Interviewer: What surface does this nanobody cover on its target, a DUF4440 domain-containing protein from Chitinophaga?

Designer: A helix and the neighbouring strands and loops, mixing nonpolar and charged side chains. The structures and outcomes here are computed predictions, with no binding measurements behind them.

Interviewer: The target sequence is: MNLTATASSMIIDFHVDIAKWFRADESLSKDQLLQYFSADFHMEGPGGNTMGLSELAAWLPVAQGSRPDIVITIDKLEVFSTFHHTLAYYEEKQEMKDKTTVRRSSAVFRMEDGKLKWWQLKEEWI

The starting binder is: QVQLVESGGGLVQPGGSLRLSCVDSRSNSLILAINWYRQAPGKERELVAALLLFFEPDYADSVKGRFTISRDNAKNTVYLQMRDLKPEDTAVYYCNLVTFSNPNGGPWGQGTQVTVSS

Numbering is sequential along each chain, and the reference is the best design so far. How would you classify F55D, in CDR2?

Designer: Affinity-reducing, as predicted. Phe55 rests against target Phe22, Trp59 and Arg67. Aspartate keeps only Arg67, through a salt bridge that apparently cannot repay the lost nonpolar contact.

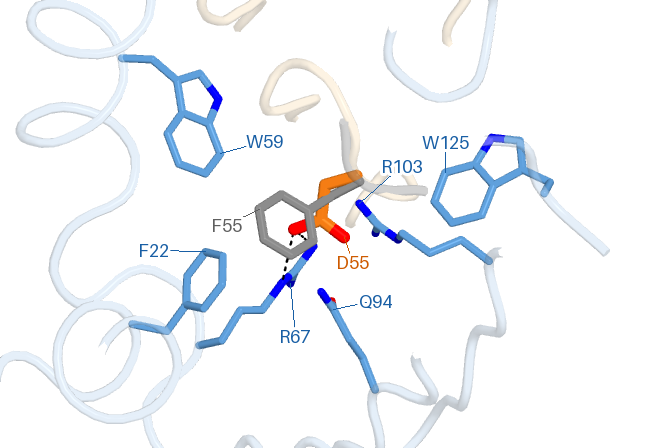
F55D near target Phe22, Trp59 and Arg67, with the old side chain gray, the new orange and target residues blue. Each close-up shows one of several predicted models, with close polar atoms joined by dashes; the discussion ignores those that don't recur across predictions.

Interviewer: Does V98P, in CDR3, make the association less stable?

Designer: Yes, far less in the model, which finds no reliable binding arrangement. Val98 only grazes target Val62, so contacts explain little. Proline may distort the backbone supporting the loop.

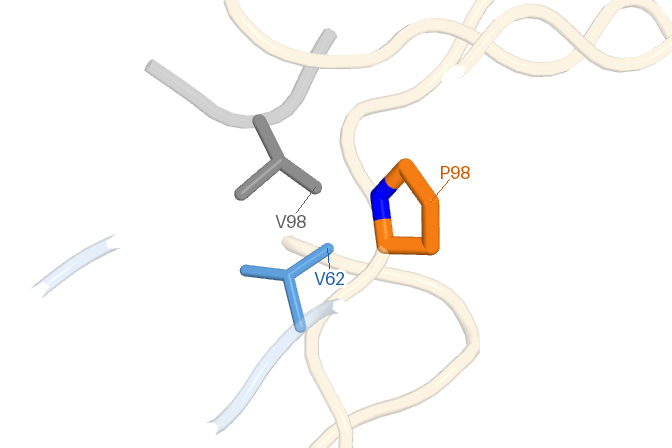
V98P overlaid on the earlier design's pose, beside target Val62.

Interviewer: Is binding lost with L53K, in CDR2?

Designer: Yes, predicted binding declines sharply, and the placement becomes uncertain. Leu53 lies against target Asn49 and Trp59, its backbone hydrogen-bonding to the latter. Burying a charge there is probably costly.

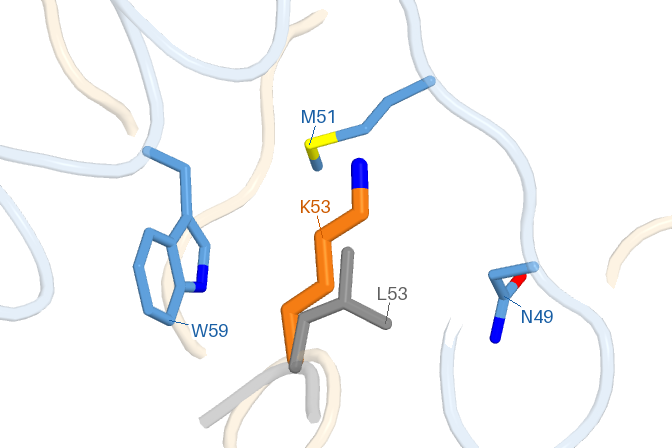
L53K overlaid on the earlier design's pose, near target Asn49, Met51 and Trp59.

Interviewer: Does E56P, also in CDR2, bind more tightly or more loosely?

Designer: More tightly, by prediction, so it becomes the reference. Glu56 touches only target Thr101. Proline adds Met96 and Lys99, plus a backbone hydrogen bond to Arg67. Its ring may hold the loop in a suitable shape.

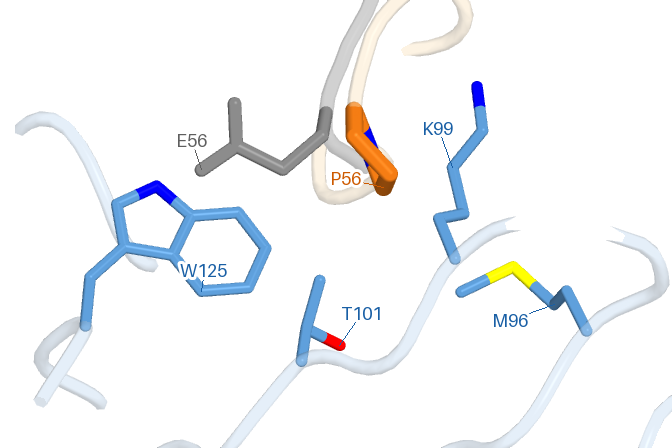
E56P among target Met96, Lys99, Thr101 and Trp125.

Interviewer: Classify D58T in CDR2 together with F100Y in CDR3.

Designer: Predicted to be affinity-enhancing, and both carry forward. Position 58 gives up salt bridges to target Arg67 and Lys99, while Tyr100 keeps phenylalanine's contacts with target Ser54, Glu55 and Ala58. The binder's Phe55 also reaches target Met96. Neither replacement can be credited alone.

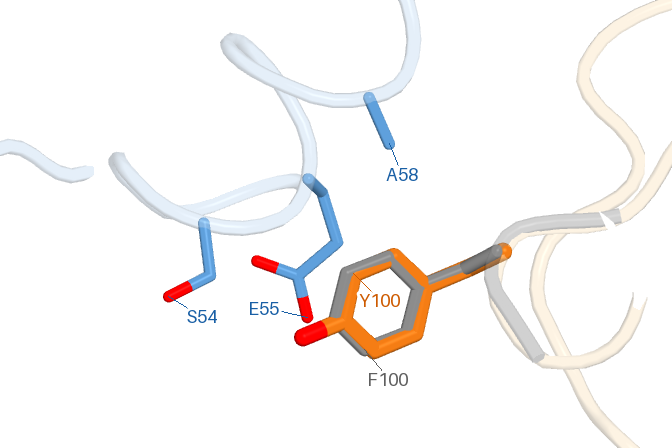
F100Y beside target Ser54, Glu55 and Ala58.

Interviewer: Does going back with P56E destabilize the association?

Designer: Yes, the modelled association is less stable. Glutamate keeps the backbone bond to target Arg67 and contact with Lys99, but trades Met96 and Thr101 for Trp125. That suggests proline contributes fit or rigidity beyond the hydrogen bond.

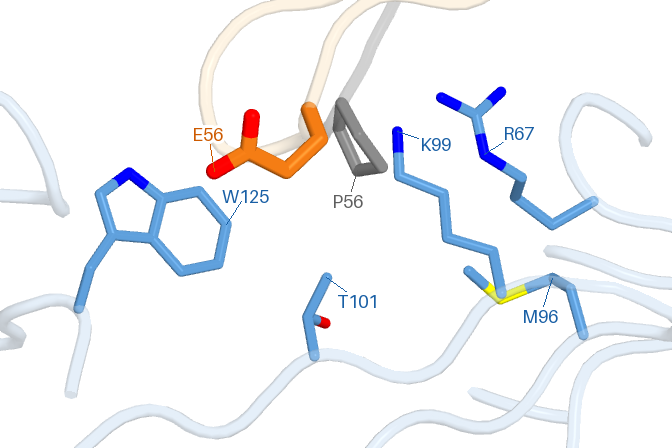
P56E with target Arg67, Met96, Lys99, Thr101 and Trp125.

Interviewer: Is binding lost with T58W?

Designer: Yes, computed binding falls steeply. Thr58 merely brushes target Arg67, and tryptophan finds no consistent partner, while the binder's Phe55 loses target Met96. The bulk may disturb the loop, though the contacts leave the size of the drop unexplained.

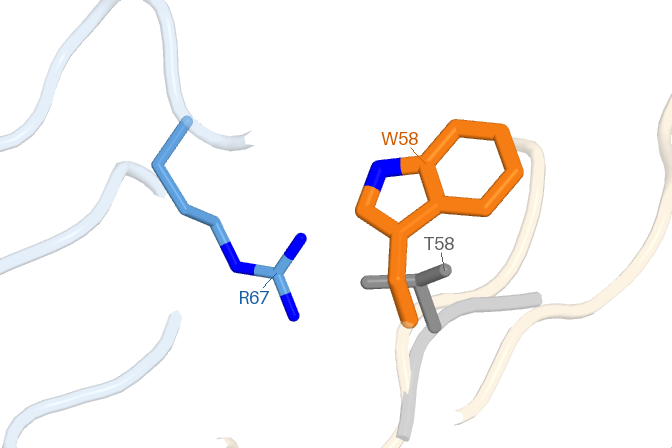
T58W near target Arg67.

Interviewer: Is L52M, in CDR2, tighter or looser than the reference?

Designer: Much looser, in the prediction. Methionine retains leucine's contacts with target Val62 and Ala63 and adds Ser66, while the binder's Phe55 loses Met96. Those changes look modest, so perhaps leucine's branched shape matters.

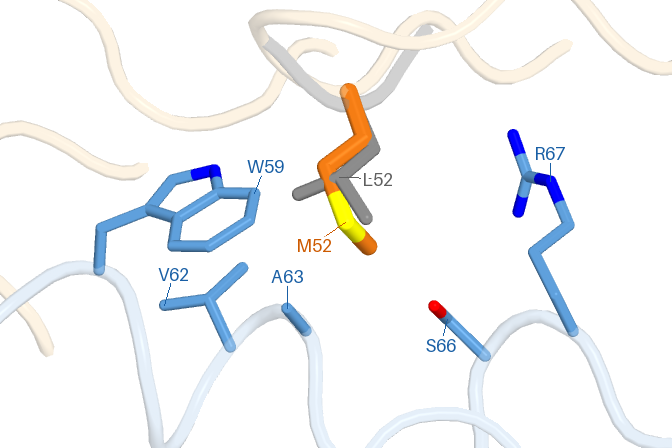
L52M near target Trp59, Val62, Ala63 and Ser66.

Interviewer: How do you classify L53A with Y100H?

Designer: Strongly affinity-reducing in the model, with no dependable docking. Alanine removes most of the side chain facing target Asn49 and Trp59, and histidine offers the helix a smaller, more polar ring. Either could be responsible.

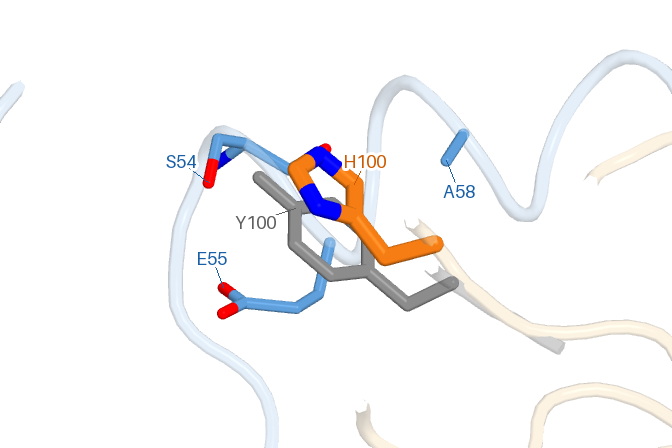
Y100H beside target Ser54, Glu55 and Ala58.

Interviewer: Does F55T make the association less stable?

Designer: Yes, less stable as computed. Threonine still touches target Phe22 and hydrogen-bonds to Arg67, but gives up Trp59 and Met96. Again, a polar bond seems a poor trade for nonpolar bulk.

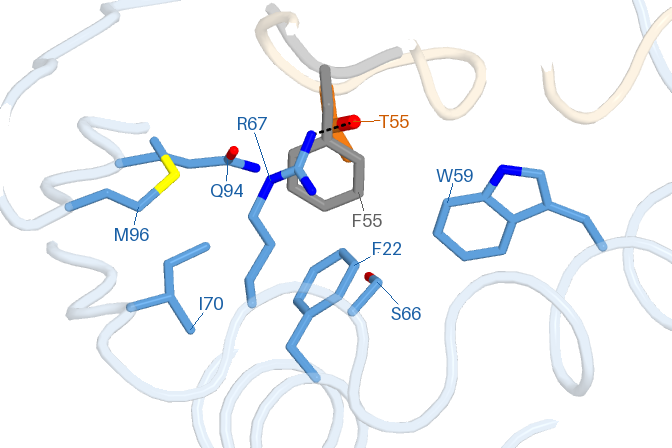
F55T near target Phe22, Trp59, Arg67 and Met96.

Interviewer: Is binding lost with F55N?

Designer: Yes, it is predicted to decline greatly. Asparagine only skims the target residues around it, including Phe22, Trp59 and Arg67. A short amide probably leaves this pocket poorly filled.

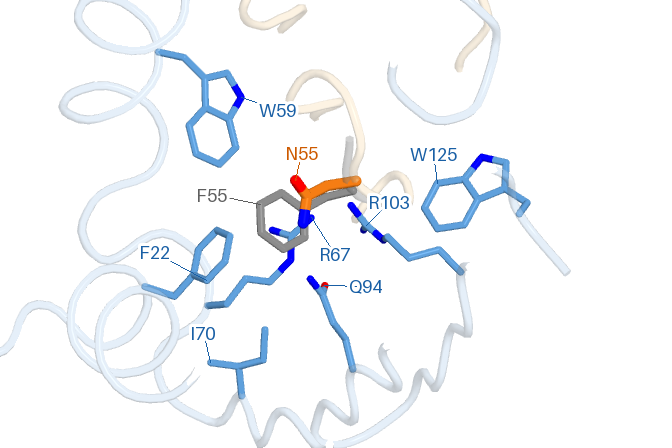
F55N among target Phe22, Trp59, Arg67 and Gln94.

Interviewer: Do L52F and T58S together bind more tightly or more loosely?

Designer: Far more loosely, according to the model, which cannot place the binder with confidence. Phenylalanine may crowd target Val62 and Ala63, while serine removes a methyl group near Arg67. Their effects cannot be separated.

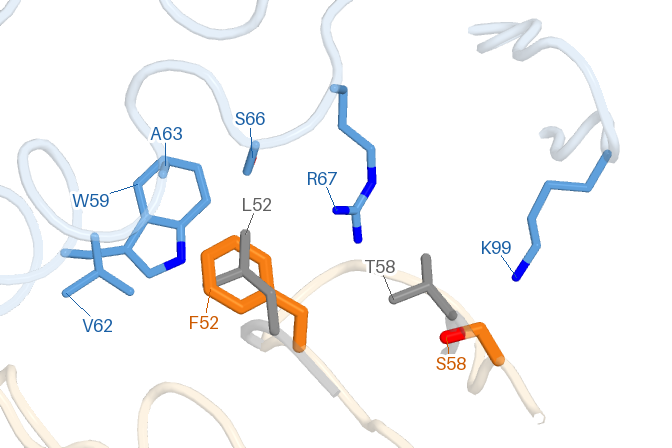
L52F and T58S with target Val62, Ala63, Arg67 and Lys99.

Interviewer: Classify L53V combined with F55K.

Designer: Heavily affinity-reducing, by prediction, and no convincing complex emerges. Valine shortens the reach toward target Trp59, and lysine brings positive charge near target Arg67. Either or both could hurt.

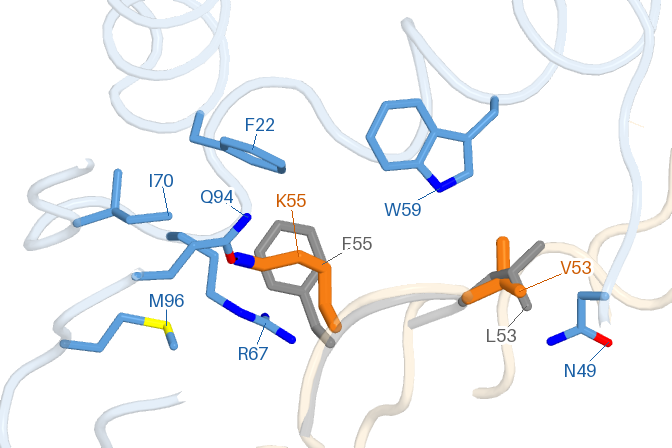
L53V and F55K near target Phe22, Asn49, Trp59 and Arg67.

Interviewer: Does Y100Q destabilize the association?

Designer: Yes, predicted stability drops. Glutamine keeps target Glu55 and Ala58 but loses Ser54, and the binder's Leu30 and Phe55 each lose a partner. A broad ring probably covers this helix better.

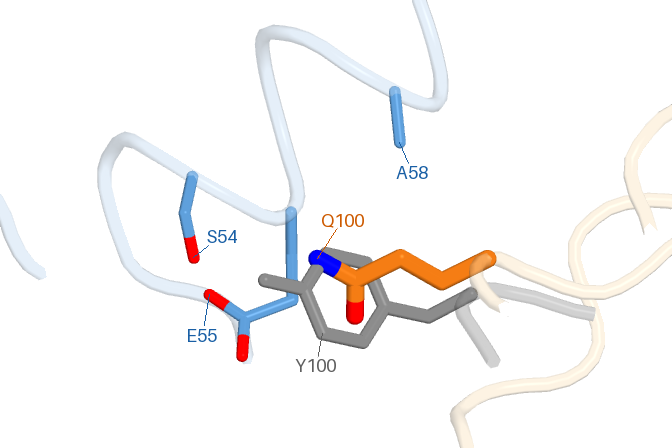
Y100Q beside target Ser54, Glu55 and Ala58.

Interviewer: Is binding lost with F55M?

Designer: No, the model shows a gain, making this the reference. Methionine keeps target Phe22 and Arg67 and exchanges Trp59 and Met96 for Gln94. Target Trp59 now meets the binder's Leu52 instead of the Leu53 and Phe54 side chains. That shift also occurs with asparagine, so the likelier explanation is a long, flexible, nonpolar chain fitting the pocket.

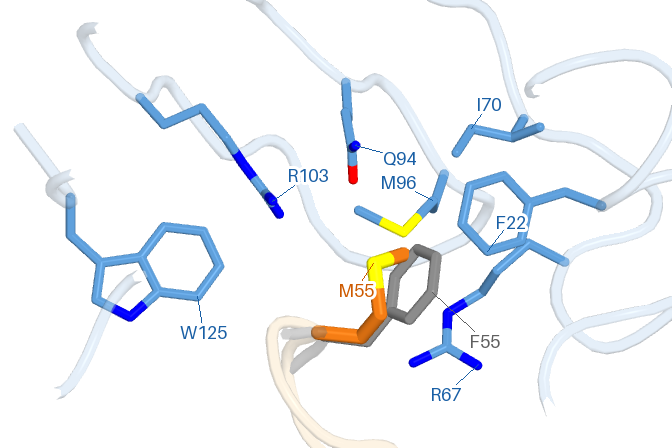
F55M among target Phe22, Arg67, Gln94 and Met96.

Interviewer: Is L52H tighter or looser than the reference?

Designer: Much looser, as predicted, with no trustworthy placement. Leu52 now sits against target Trp59, Val62 and Ala63, a nonpolar patch that probably suits a polar ring badly.

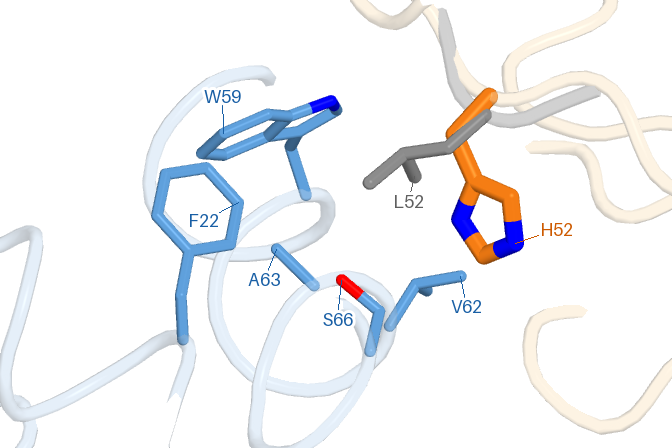
L52H overlaid on the earlier design's pose, near target Trp59, Val62 and Ala63.

Interviewer: Which design is best overall?

Designer: The one carrying F55M, E56P, D58T and F100Y. Its predicted binding is far better than the starting binder's, and its interface is modelled with confidence.

Its sequence is: QVQLVESGGGLVQPGGSLRLSCVDSRSNSLILAINWYRQAPGKERELVAALLLFMPPTYADSVKGRFTISRDNAKNTVYLQMRDLKPEDTAVYYCNLVTYSNPNGGPWGQGTQVTVSS

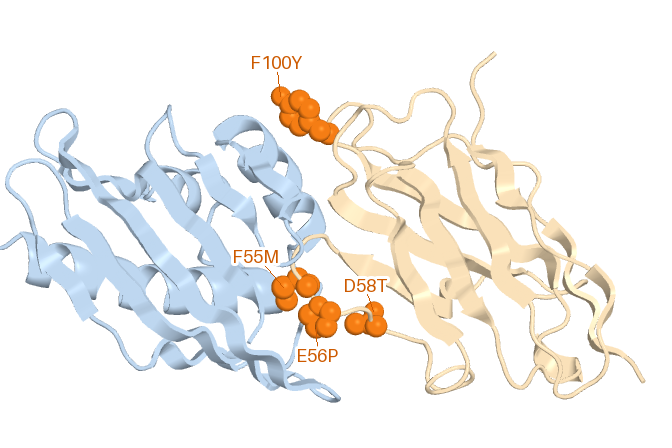
The final complex, with the target pale blue, the binder pale orange and side chains that differ from the start as orange spheres.

Interviewer: What does this target want from a binder?

Designer: The predictions favor a largely nonpolar CDR2. That means leucine at 52 against target Trp59, Val62 and Ala63, and leucine at 53 beside Asn49. Position 55 prefers a large nonpolar side chain, methionine ahead of phenylalanine, against target Phe22 and Arg67. Proline suits 56, beside target Met96, Lys99 and Thr101. In CDR3, an aromatic ring at 100 covers the helix, with tyrosine there and threonine at 58 favored as a pair.

The binder's Leu30, Leu32 and Phe54 also carry the modelled interface, though no replacement tests them. Phe54 spans target Met43, Pro46 and Met51, and its backbone hydrogen-bonds to Arg103.

The predictions argue against methionine or histidine at 52, lysine at 53, short polar residues at 55, glutamate at 56, tryptophan at 58, proline at 98 and glutamine at 100. Here, close nonpolar fit appears to matter more than added salt bridges.